# Antibody replacements against a heavy-metal-associated domain

An arginine sits on one helix of this binding site, a positive charge on a surface that also carries several glutamates. The target is a heavy-metal-associated domain-containing protein from a Bacteroidales bacterium, and the binder is an antibody Fv. Every structure and binding effect described here is a computational prediction, not a measurement.

Target sequence: MMIKTYSVTGLHCNACVNRVQKALANEPGVDQVKVDLPSATVEIFTRQTLDTAHLNSILEELGEYRLFPKE

Starting design: VH: QVQLKQSDAELVKPGASVKISCKASGYTSIYIAIHWVKQKPEQGLDWIGYIRLIDDHTKYNEKFKDKVTLTADKSSSTASMHLNSLTSEDSAVYFCKRDYKLISYWGQGTTLTVSS VL: DILMTQSHKFMSTSVGDRVSITCKASQDIDIFLAWYQQKPGRSPKVLIYSASSRHTGVPDRFTGSGSGTDFTLTISNVQSEDLTDYFCQQQYEIADTFGVGTKLELK

Co-folded model of the target and the binder:
């Protein structure tokens, strides 16, 4: 189990949080997604390595959301 | 901008199978998902599912999962929708589409007519 | 599933009039709703996204409003080319659902 942490742009409301969380949690190998609106942070609990560009392609369908790896 | 070009109209007999294709061009990301939508005049629009070109990740509307199989050919940037065991209820216009930042980009549609 | 309801399948109007087409979602979808125009034999054309944002090239006479569950597309100064079909789509979740559409006809 790995935890991958991202900063996220474009989150402005709880509806956005719910949409992002559901879309990322739907990915194979992802066990849980935690989104923190105040800190604009996404934590992904995953069994496998994630491609940031792939995750961002999922979010581009939903709106103006973008993930940036922390560290 | 992304352009989606679909295969030509089909006239087929009941019980047959058909493949409808959708070729994507003009996109800059290799992570593009193609969605499929069925339109009947009386019943409006039904979402069928999507497939991602890079990894074939798919999602189906439960209503269509026994009727439809989605496939992709990354090398030709083409998504295909396979419909099996055709009946007159499958006669419709089928669209492919791509969503990008809340804007939908639609193919021109493919008319399927199932007639004896 | 999020059900999208357009209560009027047909609406009658005259050129120059103001008409409002309604769409109701079965749950709160915030502002995540699009409006489309579709002419016979053509692909849907996006008019409005995010409930009220007009897509590039769409005339000012098309206005979207609402949030939550109740949404309205208003067409002011109706033109003859506007006498066609309009439908809504929720943009809240990936599994798209659509209203059945409202056909705008000449009175």
């Amino acid at each position: 189990m790995m935890i991958k942490t991202y900063s996220v742009t474009g989150l402005h409301c709880n509806a956005c949080v719910n949409r992002v969380q559901k879309a990322l949690a739907n990915e194979p190998g992802v066990d849980q997604v935690k989104v923190d609106l105040p800190s604009a942070t996404v934590e992904i609990f995953t069994r496998q390595t994630l491609d940031t560009a792939h995750l961002n392609s999922i979010l581009e369908e939903l709106g103006e959301y973008r993930l940036f790896p922390k560290e | 901008q992304v352009q989606l070009k679909q295969s030509d109209a089909e006239l087929v007999k009941p019980g047959a199978s058909v493949k409808i294709s959708c070729k994507a061009s003009g996109y800059t990301s290799i992570y593009i998902a193609i969605h499929w939508v069925k339109q009947k005049p009386e019943q409006g629009l039904d979402w069928i599912g999507y497939i991602r070109l890079i990894d074939d990740h798919t999602k189906y509307n439960e209503k269509f999962k026994d009727k439809v199989t989605l496939t992709a050919d990354k090398s030709s940037s083409t998504a295909s929708m396979h419909l099996n065991s055709l009946t007159s209820e499958d006669s419709a216009v089928y669209f492919c589409k791509r969503d990008y930042k809340l804007i939908s980009y639609w193919g021109q549609g493919t008319t399927l007519t199932v007639s004896s | 599933d999020i059900l999208m309801t357009q209560s009027h399948k047909f609406m009658s109007t005259s050129v120059g009039d103001r008409v409002s087409i309604t769409c109701k979602a079965s749950q709160d979808i915030d502002i995540f709703l699009a409006w489309y125009q579709q002419k016979p034999g053509r692909s849907p054309k996006v008019l409005i996204y995010s409930a009220s944002s007009r897509h590039t090239g769409v005339p000012d006479r098309f206005t979207g409003s609402g949030s939550g569950t109740d949404f309205t597309l208003t067409i002011s100064n109706v033109q003859s080319e506007d006498l066609t079909d309009y439908f809504c789509q929720q943009q809240y979740e990936i599994a798209d659902t659509f209203g059945v559409g409202t056909k705008l006809e000449l009175k």

Numbering runs sequentially along each chain. Binder residues carry VH or VL, and unprefixed residues belong to the target. Each candidate is built on the baseline, the best design so far, and is set aside unless it improves on it.

## VH R52F

VH R52, in CDR-H2, forms a salt bridge with E27 and both hydrogen-bonds to and rests against H54. Does phenylalanine here impair binding?

Prediction: Yes, severely. No reliable pose emerges. Phenylalanine supplies neither charge nor hydrogen-bond donors, which probably explains the loss.

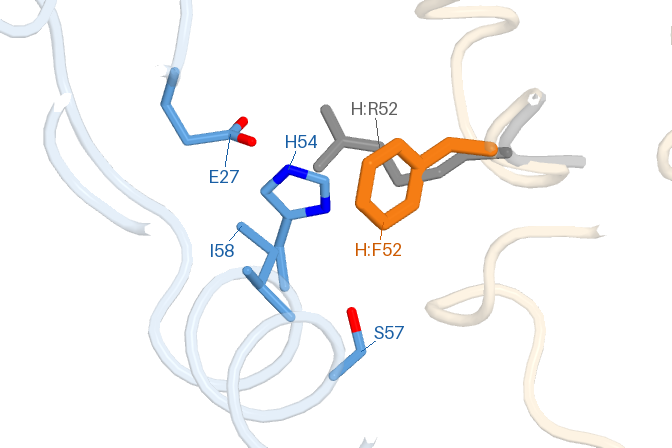
VH R52F with target E27, H54, S57 and I58, showing the old side chain in gray, the new in orange and the target in blue. These views use one predicted model apiece and draw its polar contacts as dashes; the text counts only contacts that most of the models share.

## VH Y100S

VH Y100, in CDR-H3, lies against E60. If built, would the serine candidate beat the baseline?

Prediction: Probably not; they would be even. Serine keeps the contact and hydrogen-bonds to E60, while VH R98 gains a salt bridge there. The ring seems dispensable when polar contacts take over.

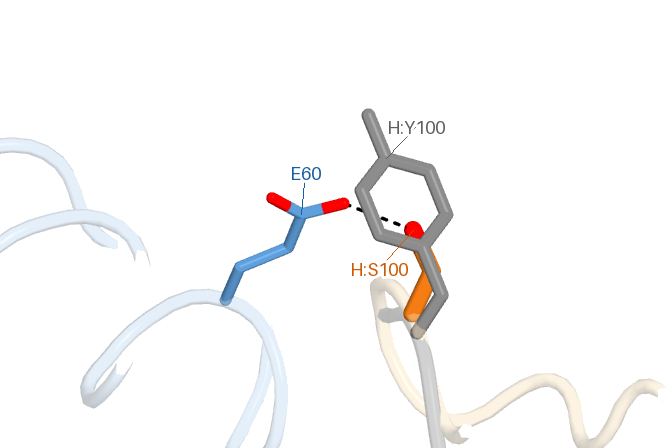
VH Y100S beside target E60.

## VH K101S + VL D30L + VL Q91E

VH K101, in CDR-H3, makes a backbone-to-backbone hydrogen bond with E60 and a salt bridge with E64. VL D30, in CDR-L1, touches A15, and VL Q91, in CDR-L3, has a backbone hydrogen bond with R19. Is this candidate better, worse or the same?

Prediction: Much worse, with no dependable pose. Losing the E64 bridge may contribute, but the three effects cannot be separated.

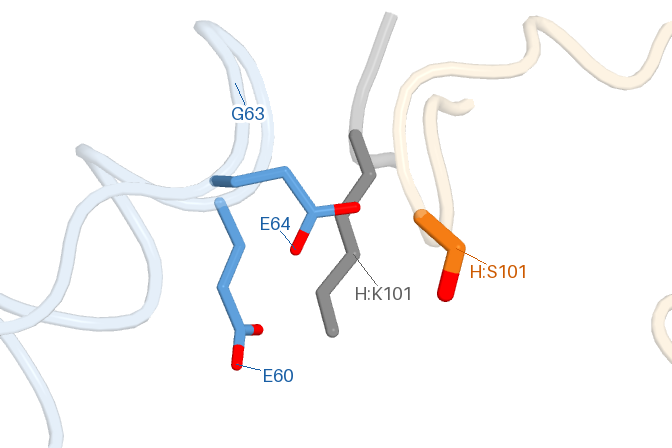
VH K101S with target E60, G63 and E64.

## VH R52N + VH R98H + VH D99W

VH R52 holds E27 and H54. In CDR-H3, VH R98 grazes E60 and VH D99 contacts E61. Where does this candidate stand relative to the baseline?

Prediction: Far behind. The complex cannot be modelled with confidence. Removing two arginines near an acidic surface and adding a bulky ring could each be costly.

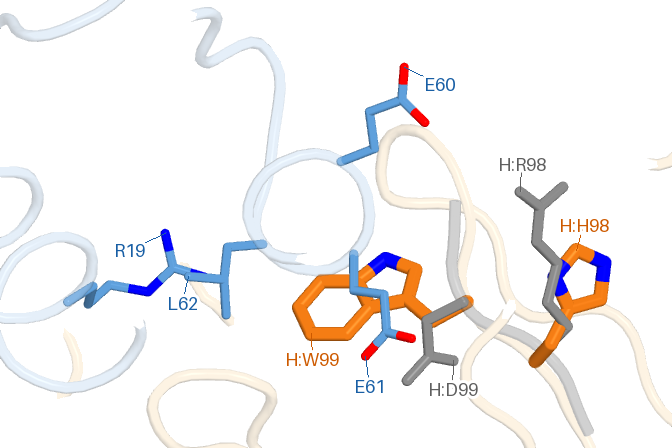
VH D99W + VH R98H with target R19, E60, E61 and L62.

## VH K101I

VH K101 bonds to the E60 backbone and lies along E64, pairing with its charge. With isoleucine, does the binder become less sticky?

Prediction: Yes, far less, and no convincing pose remains. Isoleucine retains the backbone groups but cannot form the salt bridge, suggesting that the long, positive side chain matters.

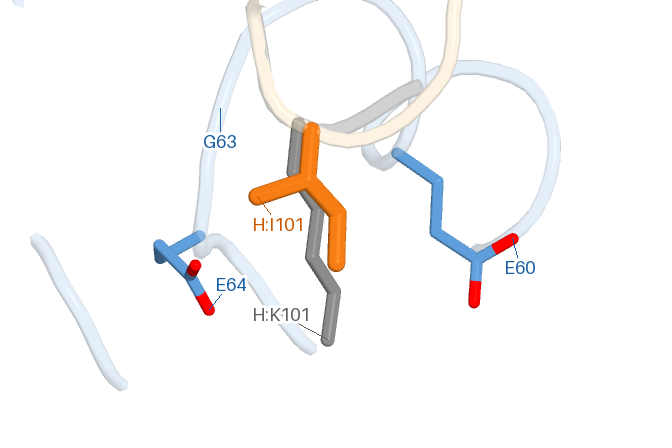
VH K101I with target E60, G63 and E64.

## VH Y31R + VH Y100M + VL F32I

VH Y31, in CDR-H1, hydrogen-bonds to D51 and covers A53, H54 and S57. VH Y100 meets E60, and VL F32, in CDR-L1, rests on R19. Would these replacements change binding?

Prediction: Yes, it would be much weaker. The placement becomes uncertain. Three aromatic contacts change together, so none can be singled out.

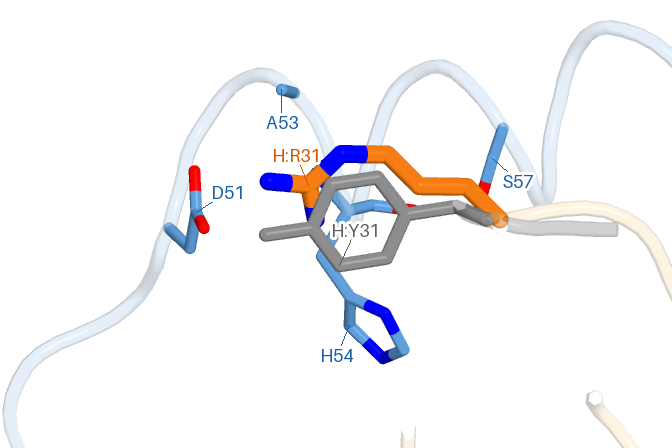
VH Y31R with target D51, A53, H54 and S57.

## VL D30L

VL D30 touches only A15. Does leucine here impair binding?

Prediction: Yes, binding is impaired. Leucine still touches A15, but VL Y92 loses its contact with that residue, and VH D55 comes near the like-charged E27. A small shift of the whole Fv may be responsible.

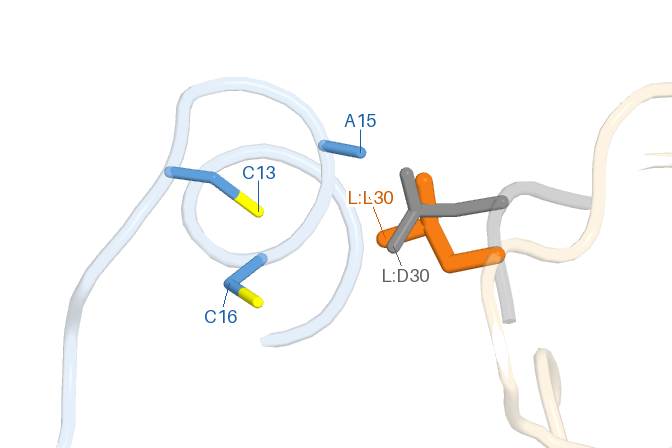
VL D30L with target C13, A15 and C16.

## VH T58A

VH T58, in CDR-H2, has no persistent target contact. Would an alanine version outdo the baseline?

Prediction: Probably not; the two would be level. Alanine makes no steady contact either, as expected for a position outside the interface.

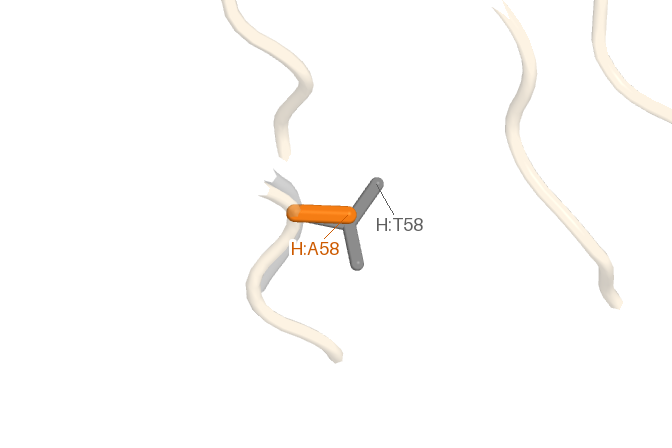
VH T58A, with no target residue near enough to draw.

## VH Y31G + VH R52H + VH Y100E

VH Y31 spans D51 to S57, VH R52 engages E27 and H54, and VH Y100 contacts E60. Is binding better, worse or unchanged?

Prediction: Far worse, without a trustworthy pose. Glycine removes a ring, histidine is short and mostly neutral, and glutamate could repel E60. Any of these might contribute.

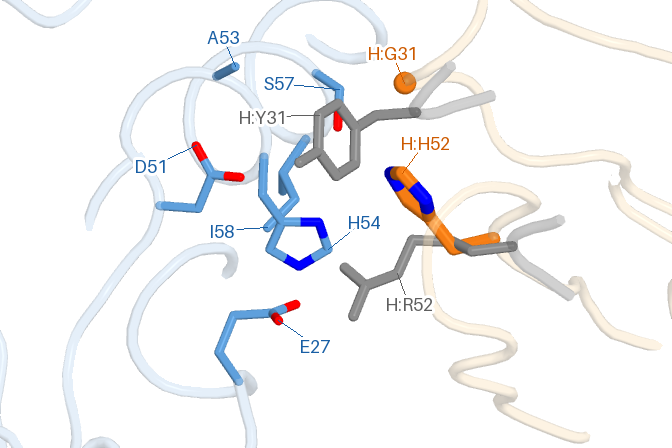
VH R52H + VH Y31G with target E27, D51, A53, H54, S57 and I58.

## VL Y92E

VL Y92, in CDR-L3, lies against A15 and R19 and shares a backbone hydrogen bond with R19. Where does glutamate leave the candidate?

Prediction: Far behind the baseline. No pose is well supported. Although glutamate could in principle pair with R19, it apparently cannot replace the ring's broad packing surface.

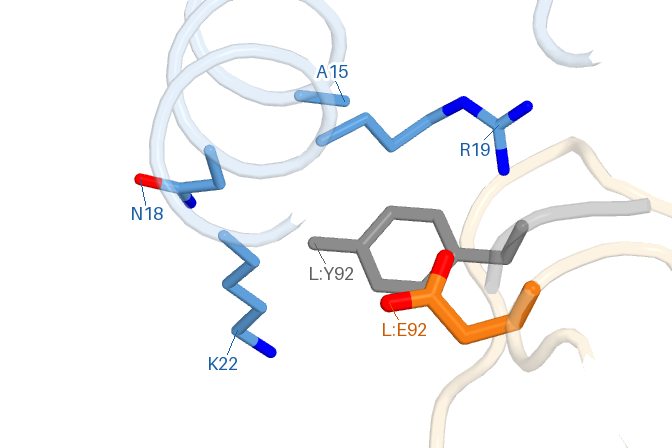
VL Y92E with target A15, N18, R19 and K22.

## VH Y31E + VH A33S + VH K101G

VH Y31 bonds to D51 and covers the adjoining helix, VH A33 in CDR-H1 brushes E61, and VH K101 holds E60 and E64. Does the binder become less sticky?

Prediction: Yes, by a wide margin, and its position is unresolved. The lost lysine is a suspect, given VH K101I, but the other replacements may also hurt.

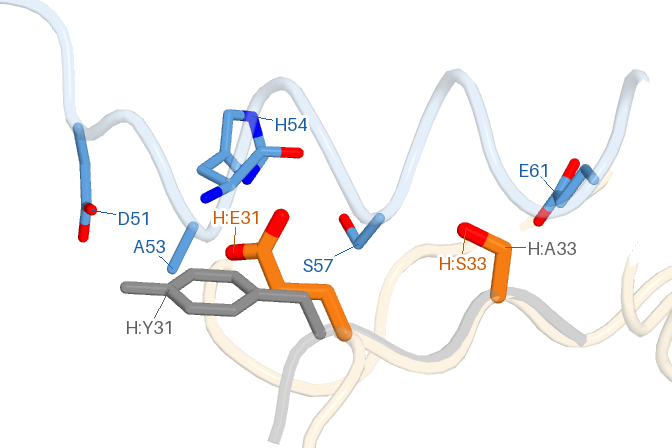
VH Y31E + VH A33S with target D51, A53, H54, S57 and E61.

## VH D55E

VH D55, in CDR-H2, only just reaches H54. Would glutamate make the binder bind any differently?

Prediction: Yes, more strongly. VH E55 hydrogen-bonds to and packs against H54, though it sits near the like-charged E27. VH R52 trades its H54 packing for I58 and adds a salt bridge with E61. VH A33 gains a backbone hydrogen bond to E61, while VH D99 loses contact there.

The extra reach and rearranged contacts seem to outweigh the repulsion. This candidate becomes the baseline.

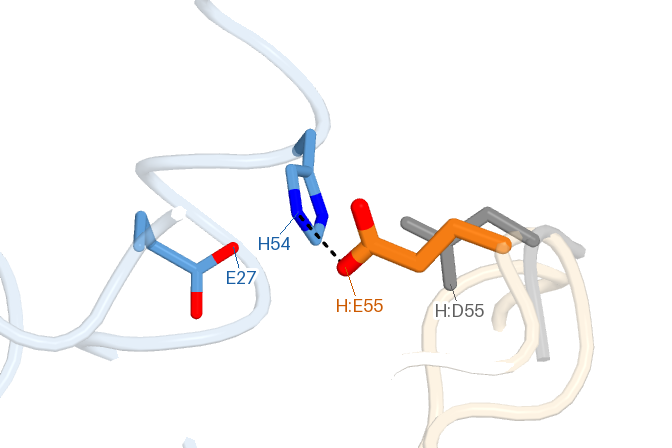
VH D55E with target E27 and H54.

## VH R52K

VH R52 now bridges both E27 and E61 and touches I58. Does lysine impair binding?

Prediction: Yes, binding suffers. Lysine keeps the E27 bridge and contacts H54, but gives up E61 and I58. VH H35 picks up a hydrogen bond to E61 as VH A33 loses its own. Charge alone appears insufficient: arginine's longer, forked side chain can serve two glutamates.

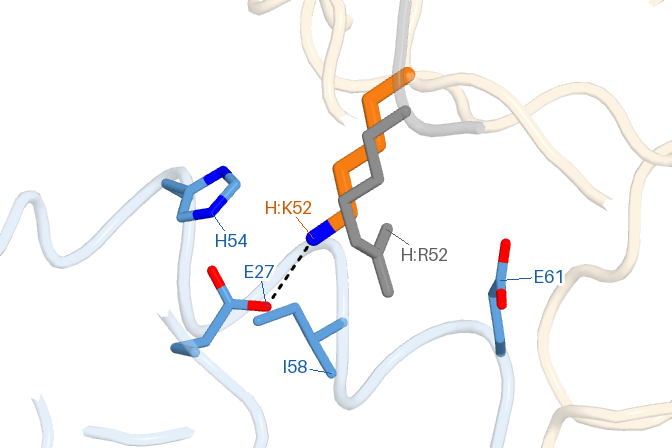
VH R52K with target E27, H54, I58 and E61.

## VH Y31I

VH Y31 still hydrogen-bonds to D51 and lies across A53, H54 and S57. Would an isoleucine candidate beat the baseline?

Prediction: Probably not; it would fall short. Only the S57 contact survives. Isoleucine has no hydroxyl for D51 and seems too small to cover the helix.

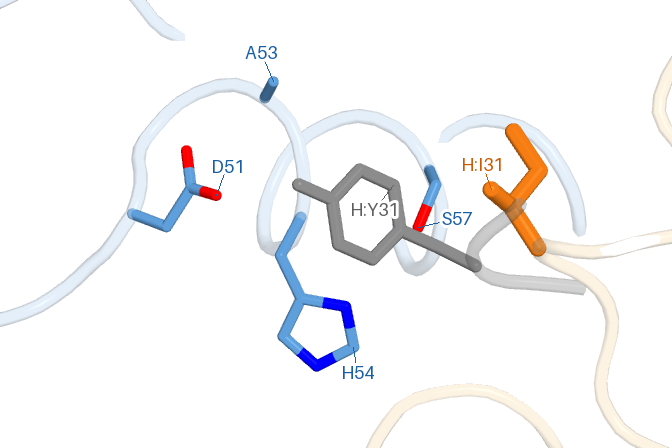
VH Y31I with target D51, A53, H54 and S57.

## VH Y31E

The same tyrosine, with its D51 bond and helix packing, becomes glutamate. Is that better, worse or the same?

Prediction: Much worse, with no credible pose. Besides removing the ring, glutamate would bring negative charge toward D51, which may be why it fares worse than isoleucine.

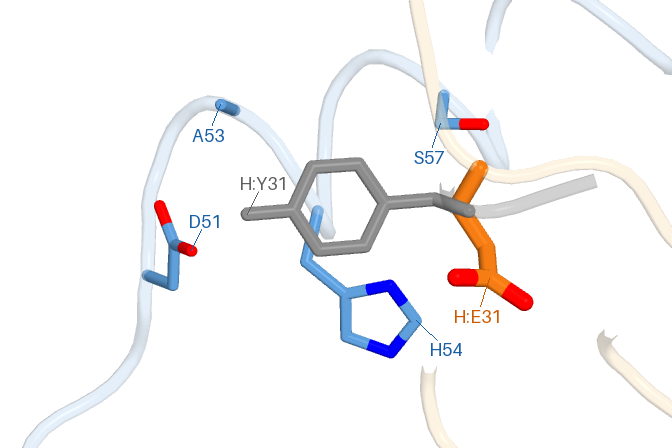
VH Y31E with target D51, A53, H54 and S57.

## VL D30L with VH E55 in place

VL D30 still touches A15. Where does leucine stand against the current baseline?

Prediction: Far behind. Leucine keeps the A15 contact, but VL F32 moves from A15 to C16. VH Y31 loses its S57 packing and VH A33 its E61 bond, while VH Y31 gains packing on D51 and VH R52 on H54. These shifts do not clearly explain so large a drop.

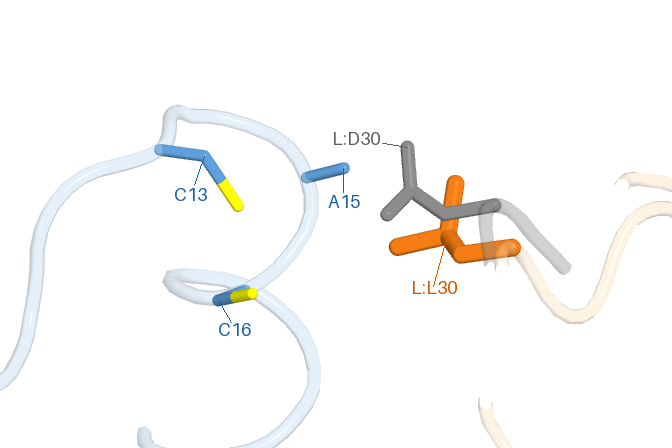
VL D30L with target C13, A15 and C16.

## VL Y92L

In this baseline, VL Y92 rests on A15 and R19 and hydrogen-bonds to N18. With leucine, is the binder less sticky?

Prediction: Yes, less sticky. Leucine retains only R19. Together with the glutamate result, this suggests that a nonpolar side chain does part of the job, while tyrosine's ring and hydroxyl reach further.

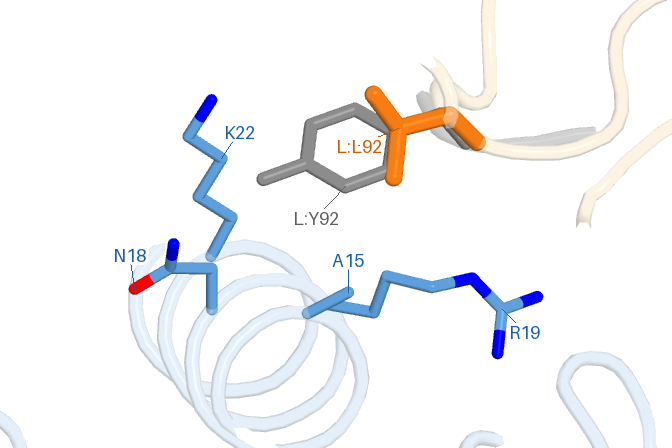
VL Y92L with target A15, N18, R19 and K22.

## VH I32F + VH E55N + VH K101R

VH I32, in CDR-H1, skims S57 and E61. VH E55 bonds to H54 but lies near E27, and VH K101 holds the E60 backbone and E64. Would these replacements change binding?

Prediction: Yes, it would be stronger. VH N55 exchanges its H54 contacts for a hydrogen bond to E27, removing the like-charge pairing. VH R101 keeps lysine's contacts and adds a salt bridge with E60, while VH F32 remains marginal. VH I54 and VH R52 now pack against H54, the latter leaving I58.

Better charge matching is a plausible cause, but no replacement is isolated. All three are carried forward.

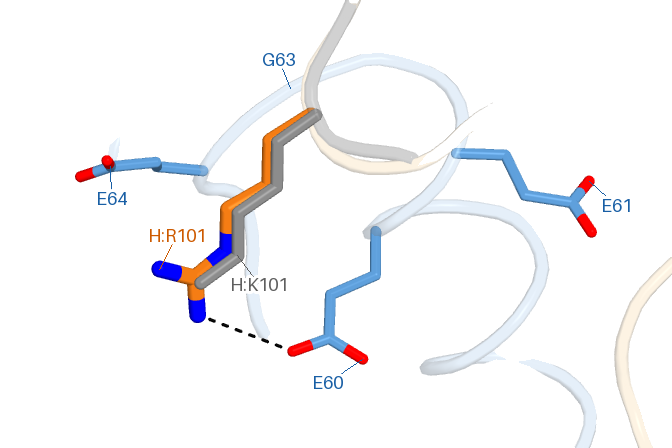
VH K101R with target E60, E61, G63 and E64.

## The final design

This last candidate is the best overall, with a confidently modelled interface and far better predicted binding than the start. Its net changes are VH I32F + VH D55N + VH K101R.

Final design: VH: QVQLKQSDAELVKPGASVKISCKASGYTSIYFAIHWVKQKPEQGLDWIGYIRLINDHTKYNEKFKDKVTLTADKSSSTASMHLNSLTSEDSAVYFCKRDYRLISYWGQGTTLTVSS VL: DILMTQSHKFMSTSVGDRVSITCKASQDIDIFLAWYQQKPGRSPKVLIYSASSRHTGVPDRFTGSGSGTDFTLTISNVQSEDLTDYFCQQQYEIADTFGVGTKLELK

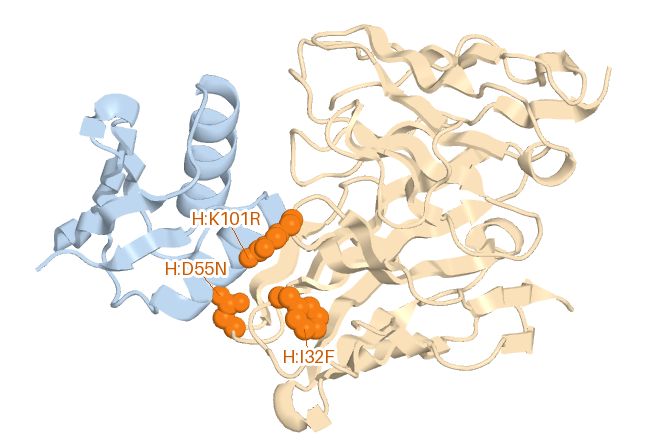
The whole final complex, with the target in pale blue, the binder in pale orange and side chains that differ from the start as orange spheres.

## What this target wants

The predictions favor positive side chains facing the target's glutamates: arginine at VH 52 for E27 and E61, and arginine or lysine at VH 101 for E64, with arginine also reaching E60. At VH 55, glutamate outperforms aspartate, and the best design uses a neutral asparagine that bonds to E27.

They also favor two tyrosines, VH Y31 across D51, A53, H54 and S57, and VL Y92 against A15 and R19. Aspartate is preferred over leucine at VL 30, for unclear reasons. Serine at VH 100 and alanine at VH 58 are tolerated without gain.

The changes the predictions disfavor are hydrophobic residues at VH 52 or VH 101, lysine at VH 52, and aliphatic or acidic replacements for either of those two tyrosines.